# Fitting a helical minibinder to an archaeal RNA-binding protein

A leucine on one of the target's helices lay at the middle of this site, with binder side chains closing on it from two helices. The target was an RNA-binding protein from Archaea, and the binder a 94-residue miniprotein.

Target sequence: MTDVEKRLKKMALDPSLDITIRVGKSGLTESLISELDSQLRTRNLVKVKVNRGIADVSSLKDELWQKMAENTSSNIILKRGNIAVFHRK

Starting binder: QSDPDRDLEAEYERAIRAMARAVVHELAGVSSPESAESARLTVTRRFRSGVRRMRAGGNPAARRAIRALRRIYRIFRRQLRRRARRLVEALRRR

Predicted starting complex, target first:
Amino acid sequence: MTDVEKRLKKMALDPSLDITIRVGKSGLTESLISELDSQLRTRNLVKVKVNRGIADVSSLKDELWQKMAENTSSNIILKRGNIAVFHRK
Amino acid sequence: QSDPDRDLEAEYERAIRAMARAVVHELAGVSSPESAESARLTVTRRFRSGVRRMRAGGNPAARRAIRALRRIYRIFRRQLRRRARRLVEALRRR
């Protein structure tokens, strides 16, 4: 693991990193993707939470995270419970 | 040398992942009543085909896989219903 990757993971685990995007009842929408992309242009890391009842099956949650990363050309730095942290490539 | 039970479990896991991928893809594309109906048909067909194939196996791994597919399908139907309701509401405001 590179020094950059170690630093990014430490930052992603930092409790002071706020959740700024929530995936709610509407699920994955074009506006949600646009918001994630917009935040990734101005933030080093973006922390996203999927609300309970939206993707409560692990395979569905993994595909949700993957689709978000693909559509914003970003990497998933951390996946934990209902939270994922994204970083622009 | 392949193990038939492991080959079946791997096939079931691939089908579950494919179902999840289809659900995420189809919901993301719903922007109209027409695309909502297309999404419903596409995902329902995949669900029914997956359940039918897994029932042919008749084993505990197949039963677990069917439960996973049903749970994903339930989530899909709930999300699709919510999306369709918002589309109708948006059209009424126009």

Structures and binding changes alike were computed for each variant, and none was measured.

That leucine, L60, met A20 and V23 from the binder's helix 1 and I75 from its helix 3. Helix 1 also reached the target's E63, L64 and K67. Helix 3 ran past the target's V57 and hydrogen-bonded to the backbone of two loops, around S26 and I54. Each mutant was made from the running best, initially this design, and all mutations refer to the binder.

## 1. V23Q, V24L and R71L

Together, V23Q, V24L and R71L were expected to weaken the complex severely. V23 had rested on the target's L60, V24 on E63, L64 and K67, and R71 had lain against V57 while hydrogen-bonding to the D56 backbone. The mutant could not be placed with confidence. A polar amide beside L60 and the loss of arginine's hydrogen-bond donors were both plausible costs, but could not be separated.

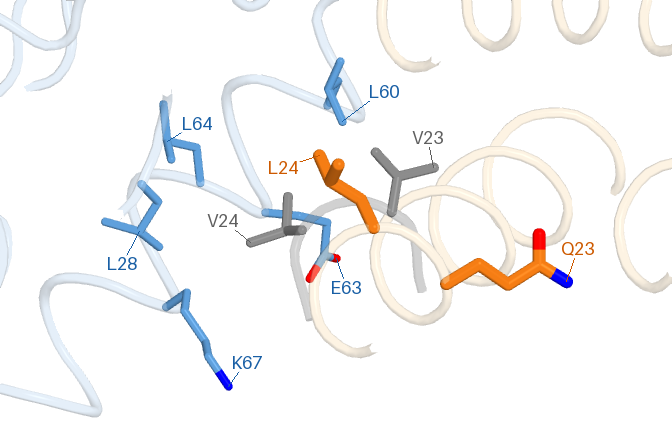
V24L and V23Q laid onto the earlier pose near target L60, E63, L64 and K67, with old side chains gray, new ones orange and target residues blue. Throughout, dashed lines are the polar contacts of just the one model drawn; the description keeps to bonds found in a majority of the models.

## 2. R21H and I72W

R21H and I72W in the binder were predicted to lower affinity sharply. R21 had formed a salt bridge with the target's E63, and I72 had packed against V57. No reliable binding geometry emerged. Histidine is shorter than arginine and mostly neutral, while tryptophan needs far more room than isoleucine, so either could have been responsible.

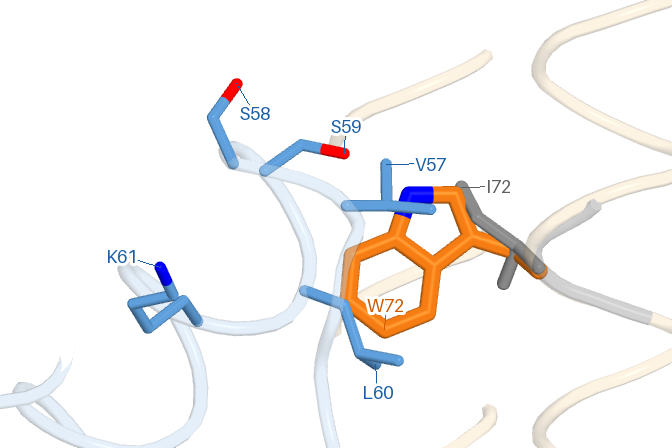
I72W laid onto the earlier pose beside target V57, S59 and L60.

## 3. Q79M

Carrying Q79M, the binder was predicted to be much the same as the running best. The glutamine, on helix 3, had hydrogen-bonded to the backbone of the target's I54; methionine instead packed against G27 and I54. The binder's I75 gained contact with V57, while its R78 lost a hydrogen bond to the G53 backbone. Added packing seemed to offset the lost polar contacts, and the mutation was not kept.

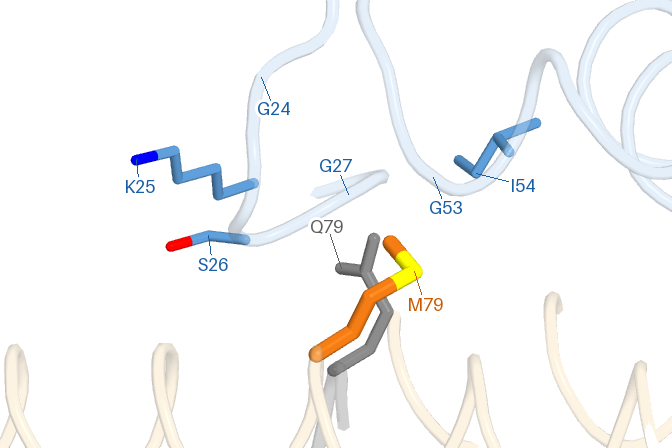
Q79M near target G27, G53 and I54.

## 4. V24F, L27W and I72Y

The V24F, L27W, I72Y mutant seemed, in the model, to bind far less strongly than the running best. V24 had fitted against the target's E63, L64 and K67, I72 against V57, and the binder's L27 had only grazed target L28. With aromatic rings at all three positions, the model found no convincing placement. Crowding was a reasonable guess, though no single ring could be blamed.

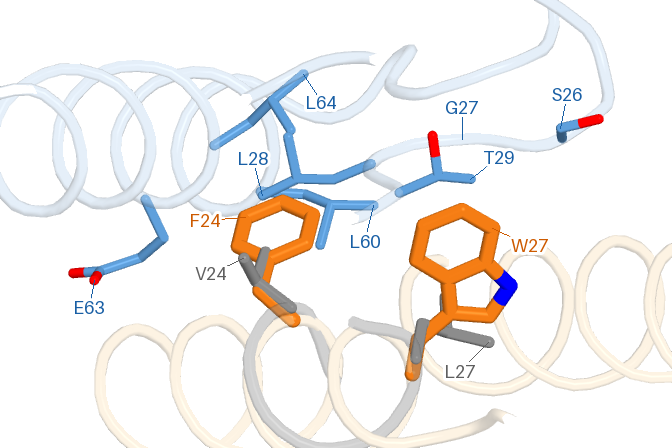
V24F and L27W laid onto the earlier pose near target L28, L60, E63 and L64.

## 5. I72V

I72V left the predicted hold on the target looser. Valine still packed against the target's V57 and now reached L60 too, so the contacts did not explain the loss. The missing methyl group may have made the fit less snug, and isoleucine stayed.

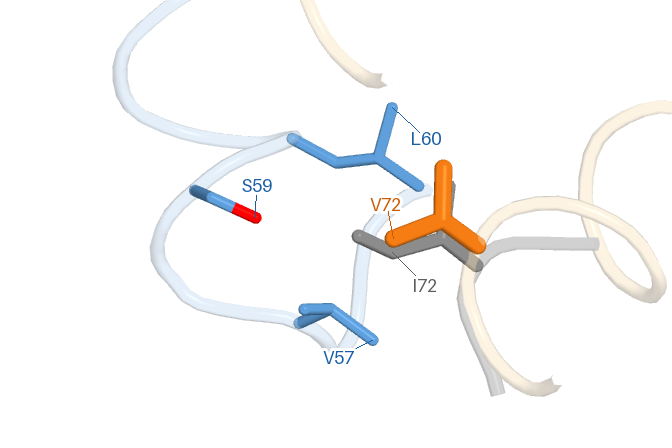
I72V beside target V57, S59 and L60.

## 6. I16F

With I16F, the computed verdict was a large impairment. I16, on helix 1, had merely brushed the target's S59, yet replacing it left the binder's position uncertain. So light a contact hardly accounted for this. Perhaps the rigid ring obstructed the approach to the target or disturbed the binder's own packing.

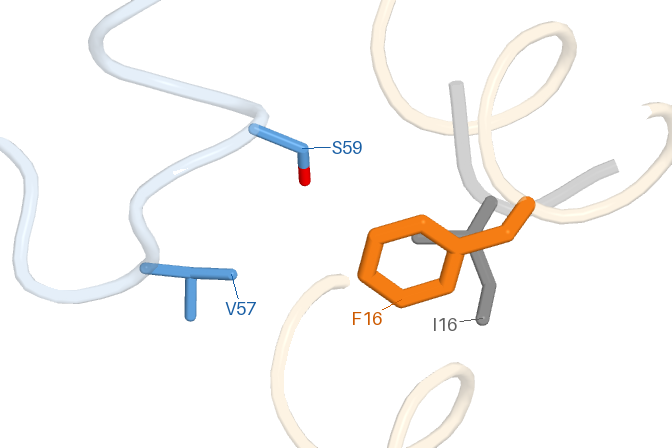
I16F near target V57 and S59.

## 7. R82H

R82H was expected to strengthen the complex. On helix 3, arginine had packed against the target's K25; histidine kept that contact and added S26, which the binder's R83 now packed against as well. A compact, largely neutral ring probably suited this loop better than a positive charge beside a lysine. This mutant became the running best.

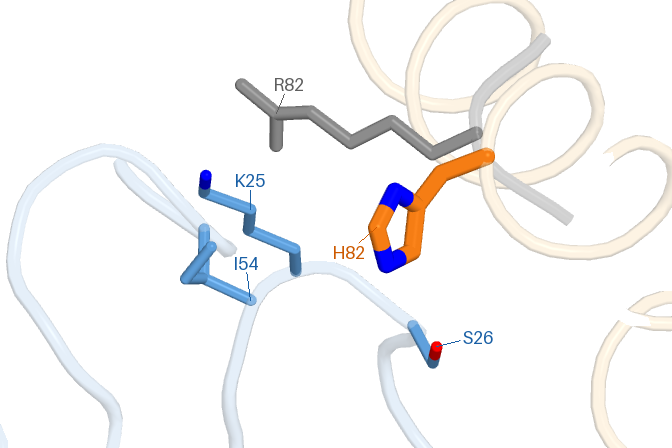
R82H beside target K25 and S26.

## 8. R21Q, V24I and Q79D

R21Q, V24I and Q79D were together predicted to lower affinity greatly, and no dependable complex was modelled. Glutamine could not reproduce R21's salt bridge to the target's E63, and aspartate lacked the amide with which Q79 had bonded to the I54 backbone. V24I added a methyl group facing E63, L64 and K67. Their separate effects remained unresolved.

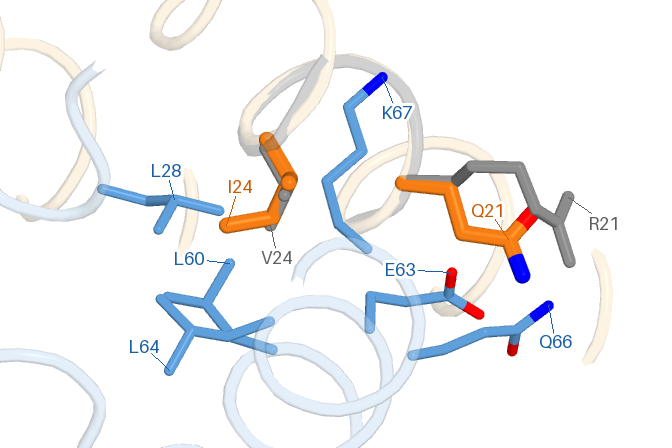
V24I and R21Q laid onto the earlier pose near target L60, E63, L64 and K67.

## 9. V24I and H25D

Carrying V24I and H25D, the design was predicted to be a stronger binder than the running best. I24 kept valine's contacts with the target's E63, L64 and K67 and extended to L60. Next door, D25 turned histidine's hydrogen bond with K67 into a salt bridge. Fuller packing and charge pairing both made sense, though neither was isolated, and both mutations were carried forward. Evidently isoleucine at 24 could be accommodated, which cast suspicion on its companions in mutant 8.

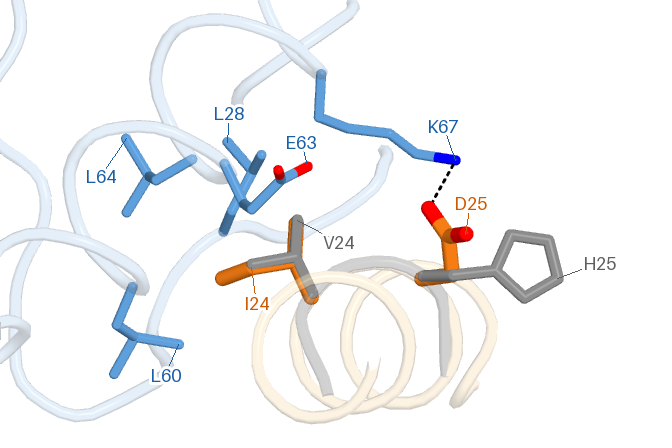
V24I and H25D near target L60, E63, L64 and K67.

## 10. R85P

The R85P mutant appeared, by prediction, to bind about as strongly as the running best. Neither residue made lasting contact with the target from this position late in helix 3. Proline usually disrupts a helix, but any distortion here seemed to spare the interface. It was not retained.

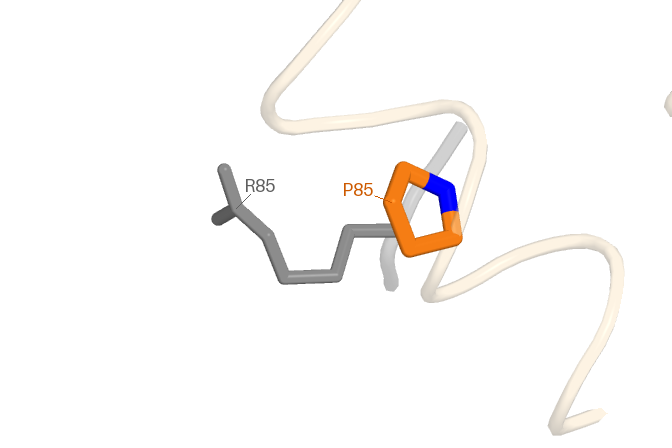
R85P, with no target residue close enough to be drawn.

## 11. Q79M

On the current running best, Q79M left the predicted hold looser. Methionine again exchanged the hydrogen bond to the target's I54 backbone for packing on G27 and I54. The binder's I75 gained V57 and its R78 bonded to the I54 backbone, but R83 no longer packed against S26. That contact had arrived with R82H, so losing it might explain why a previously neutral mutation now carried a cost. Q79 stayed.

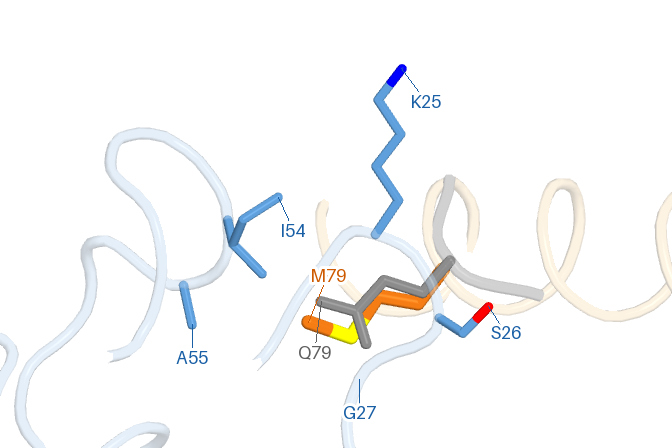
Q79M near target S26, G27 and I54.

## 12. R17S, A28V and S31T

For R17S, A28V and S31T together, the computed verdict was improvement. The binder's A28 had only skimmed the target's L28, E30 and K67, whereas valine packed against L28, I33 and K67. S17 stayed as marginal to target S59 and E63 as arginine had been, and T31, in a binder loop, came lightly against target E30. Valine filling a hydrophobic gap was the likeliest explanation, although it was not tested alone. All three were carried forward.

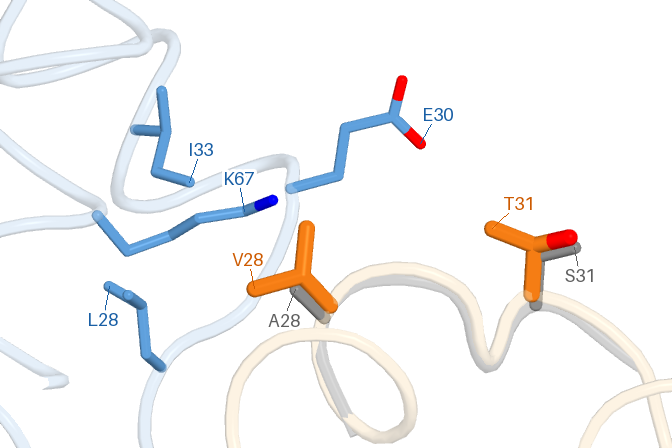
A28V and S31T near target L28, E30, I33 and K67.

## 13. R71M, Q79E and R83D

R71M, Q79E and R83D were expected to weaken the complex drastically. R71 had packed against the target's V57, Q79 had bonded to the I54 backbone, and R83 had bonded to the S26 backbone while lying against S26 and T29. The mutant had no trustworthy docked position. Carboxylates cannot ordinarily donate hydrogen bonds to backbone carbonyls, which may have mattered, but R71M could also have contributed.

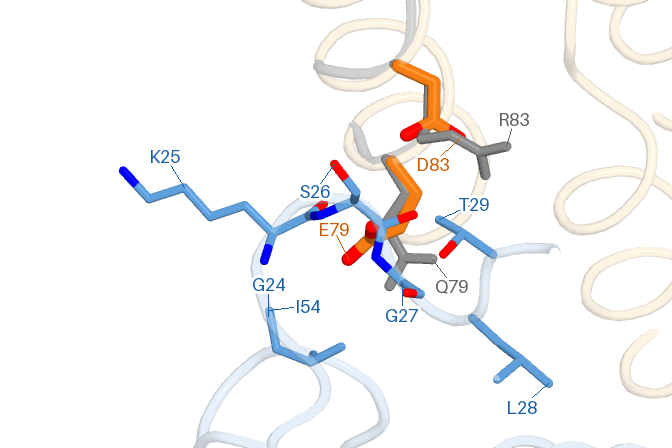
Q79E and R83D laid onto the earlier pose near target S26, T29 and I54.

## 14. I75V, Q79M and H82N

I75V, Q79M and H82N were predicted to leave affinity essentially intact. V75 still met the target's L60, M79 traded its backbone hydrogen bond for packing on S26, G27 and I54, and N82 kept histidine's contacts while bonding to the K25 backbone. Elsewhere, the binder's L27 gained target G27 and R83 bonded to the target's L28 backbone, but V28 lost K67 and I72 lost V57. Gains and losses apparently cancelled, and the running best stood.

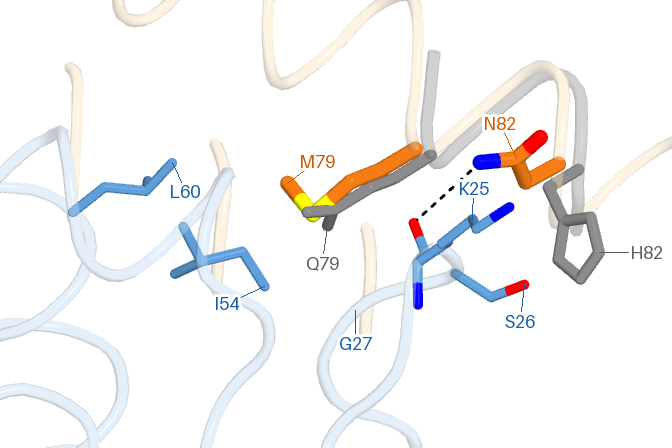
Q79M and H82N near target K25, S26, G27 and I54.

## 15. P4R

Carrying P4R, the binder was computed to be about level with the running best. At the start of helix 1, neither proline nor arginine engaged the target consistently, so the new charge presumably had no partner. Proline was retained.

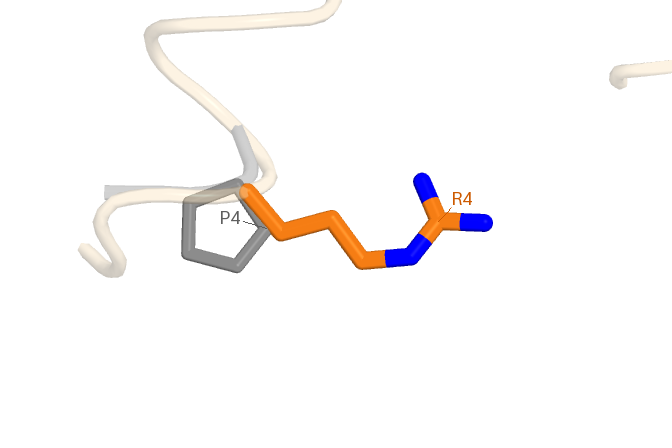
P4R, with no target residue near enough to be shown.

## 16. V30A

The V30A mutant seemed in the model to bind about as strongly as the running best. This binder loop position made no stable target contact with either side chain. The binder's R83 exchanged packing on target S26 for a hydrogen bond to the L28 backbone, with little apparent consequence. The mutation was not kept.

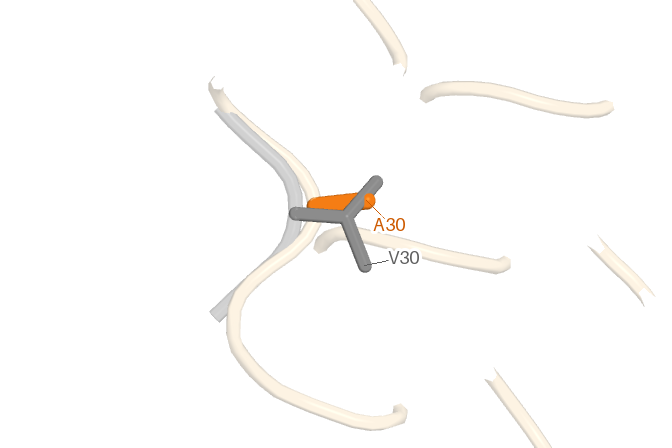
V30A, with no target residue within drawing range.

## The resulting design

The best design was mutant 12, which combined R17S, V24I, H25D, A28V, S31T and R82H. It was predicted to bind far better than the starting binder, with a confidently modelled interface.

Final binder: QSDPDRDLEAEYERAISAMARAVIDELVGVTSPESAESARLTVTRRFRSGVRRMRAGGNPAARRAIRALRRIYRIFRRQLRHRARRLVEALRRR

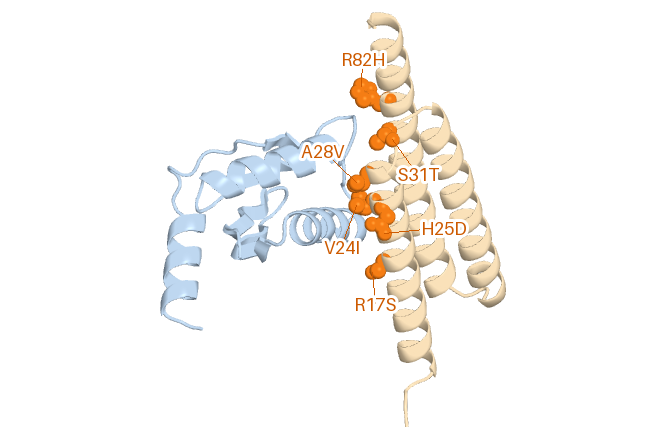
The final complex, with the target pale blue, the binder pale orange and side chains that differ from the start as orange spheres.

## What the target wants from a binder

The predictions favored modest aliphatic side chains over the target's hydrophobic patch: binder A20, V23, I24 and I75 around L60, V28 against L28 and I33, and isoleucine rather than valine at 72 against V57. Complementary charges bordered this core, with the binder's R21 paired to E63 and E70 and its D25 to K67.

Along the target's loops, the favored design offered hydrogen bonds to the backbone, from Q79 to I54 and from R83 to S26, and histidine rather than arginine at 82 beside K25. Methionine at 79 brought no predicted advantage, nor did the mutations at binder positions 4, 30 and 85.

The predictions argued against phenylalanine at 16. More tentatively, since these came only in combinations, they disfavored aromatic bulk at 24, 27 and 72, acids at 79 and 83, a polar residue at 23, and giving up R21 or R71.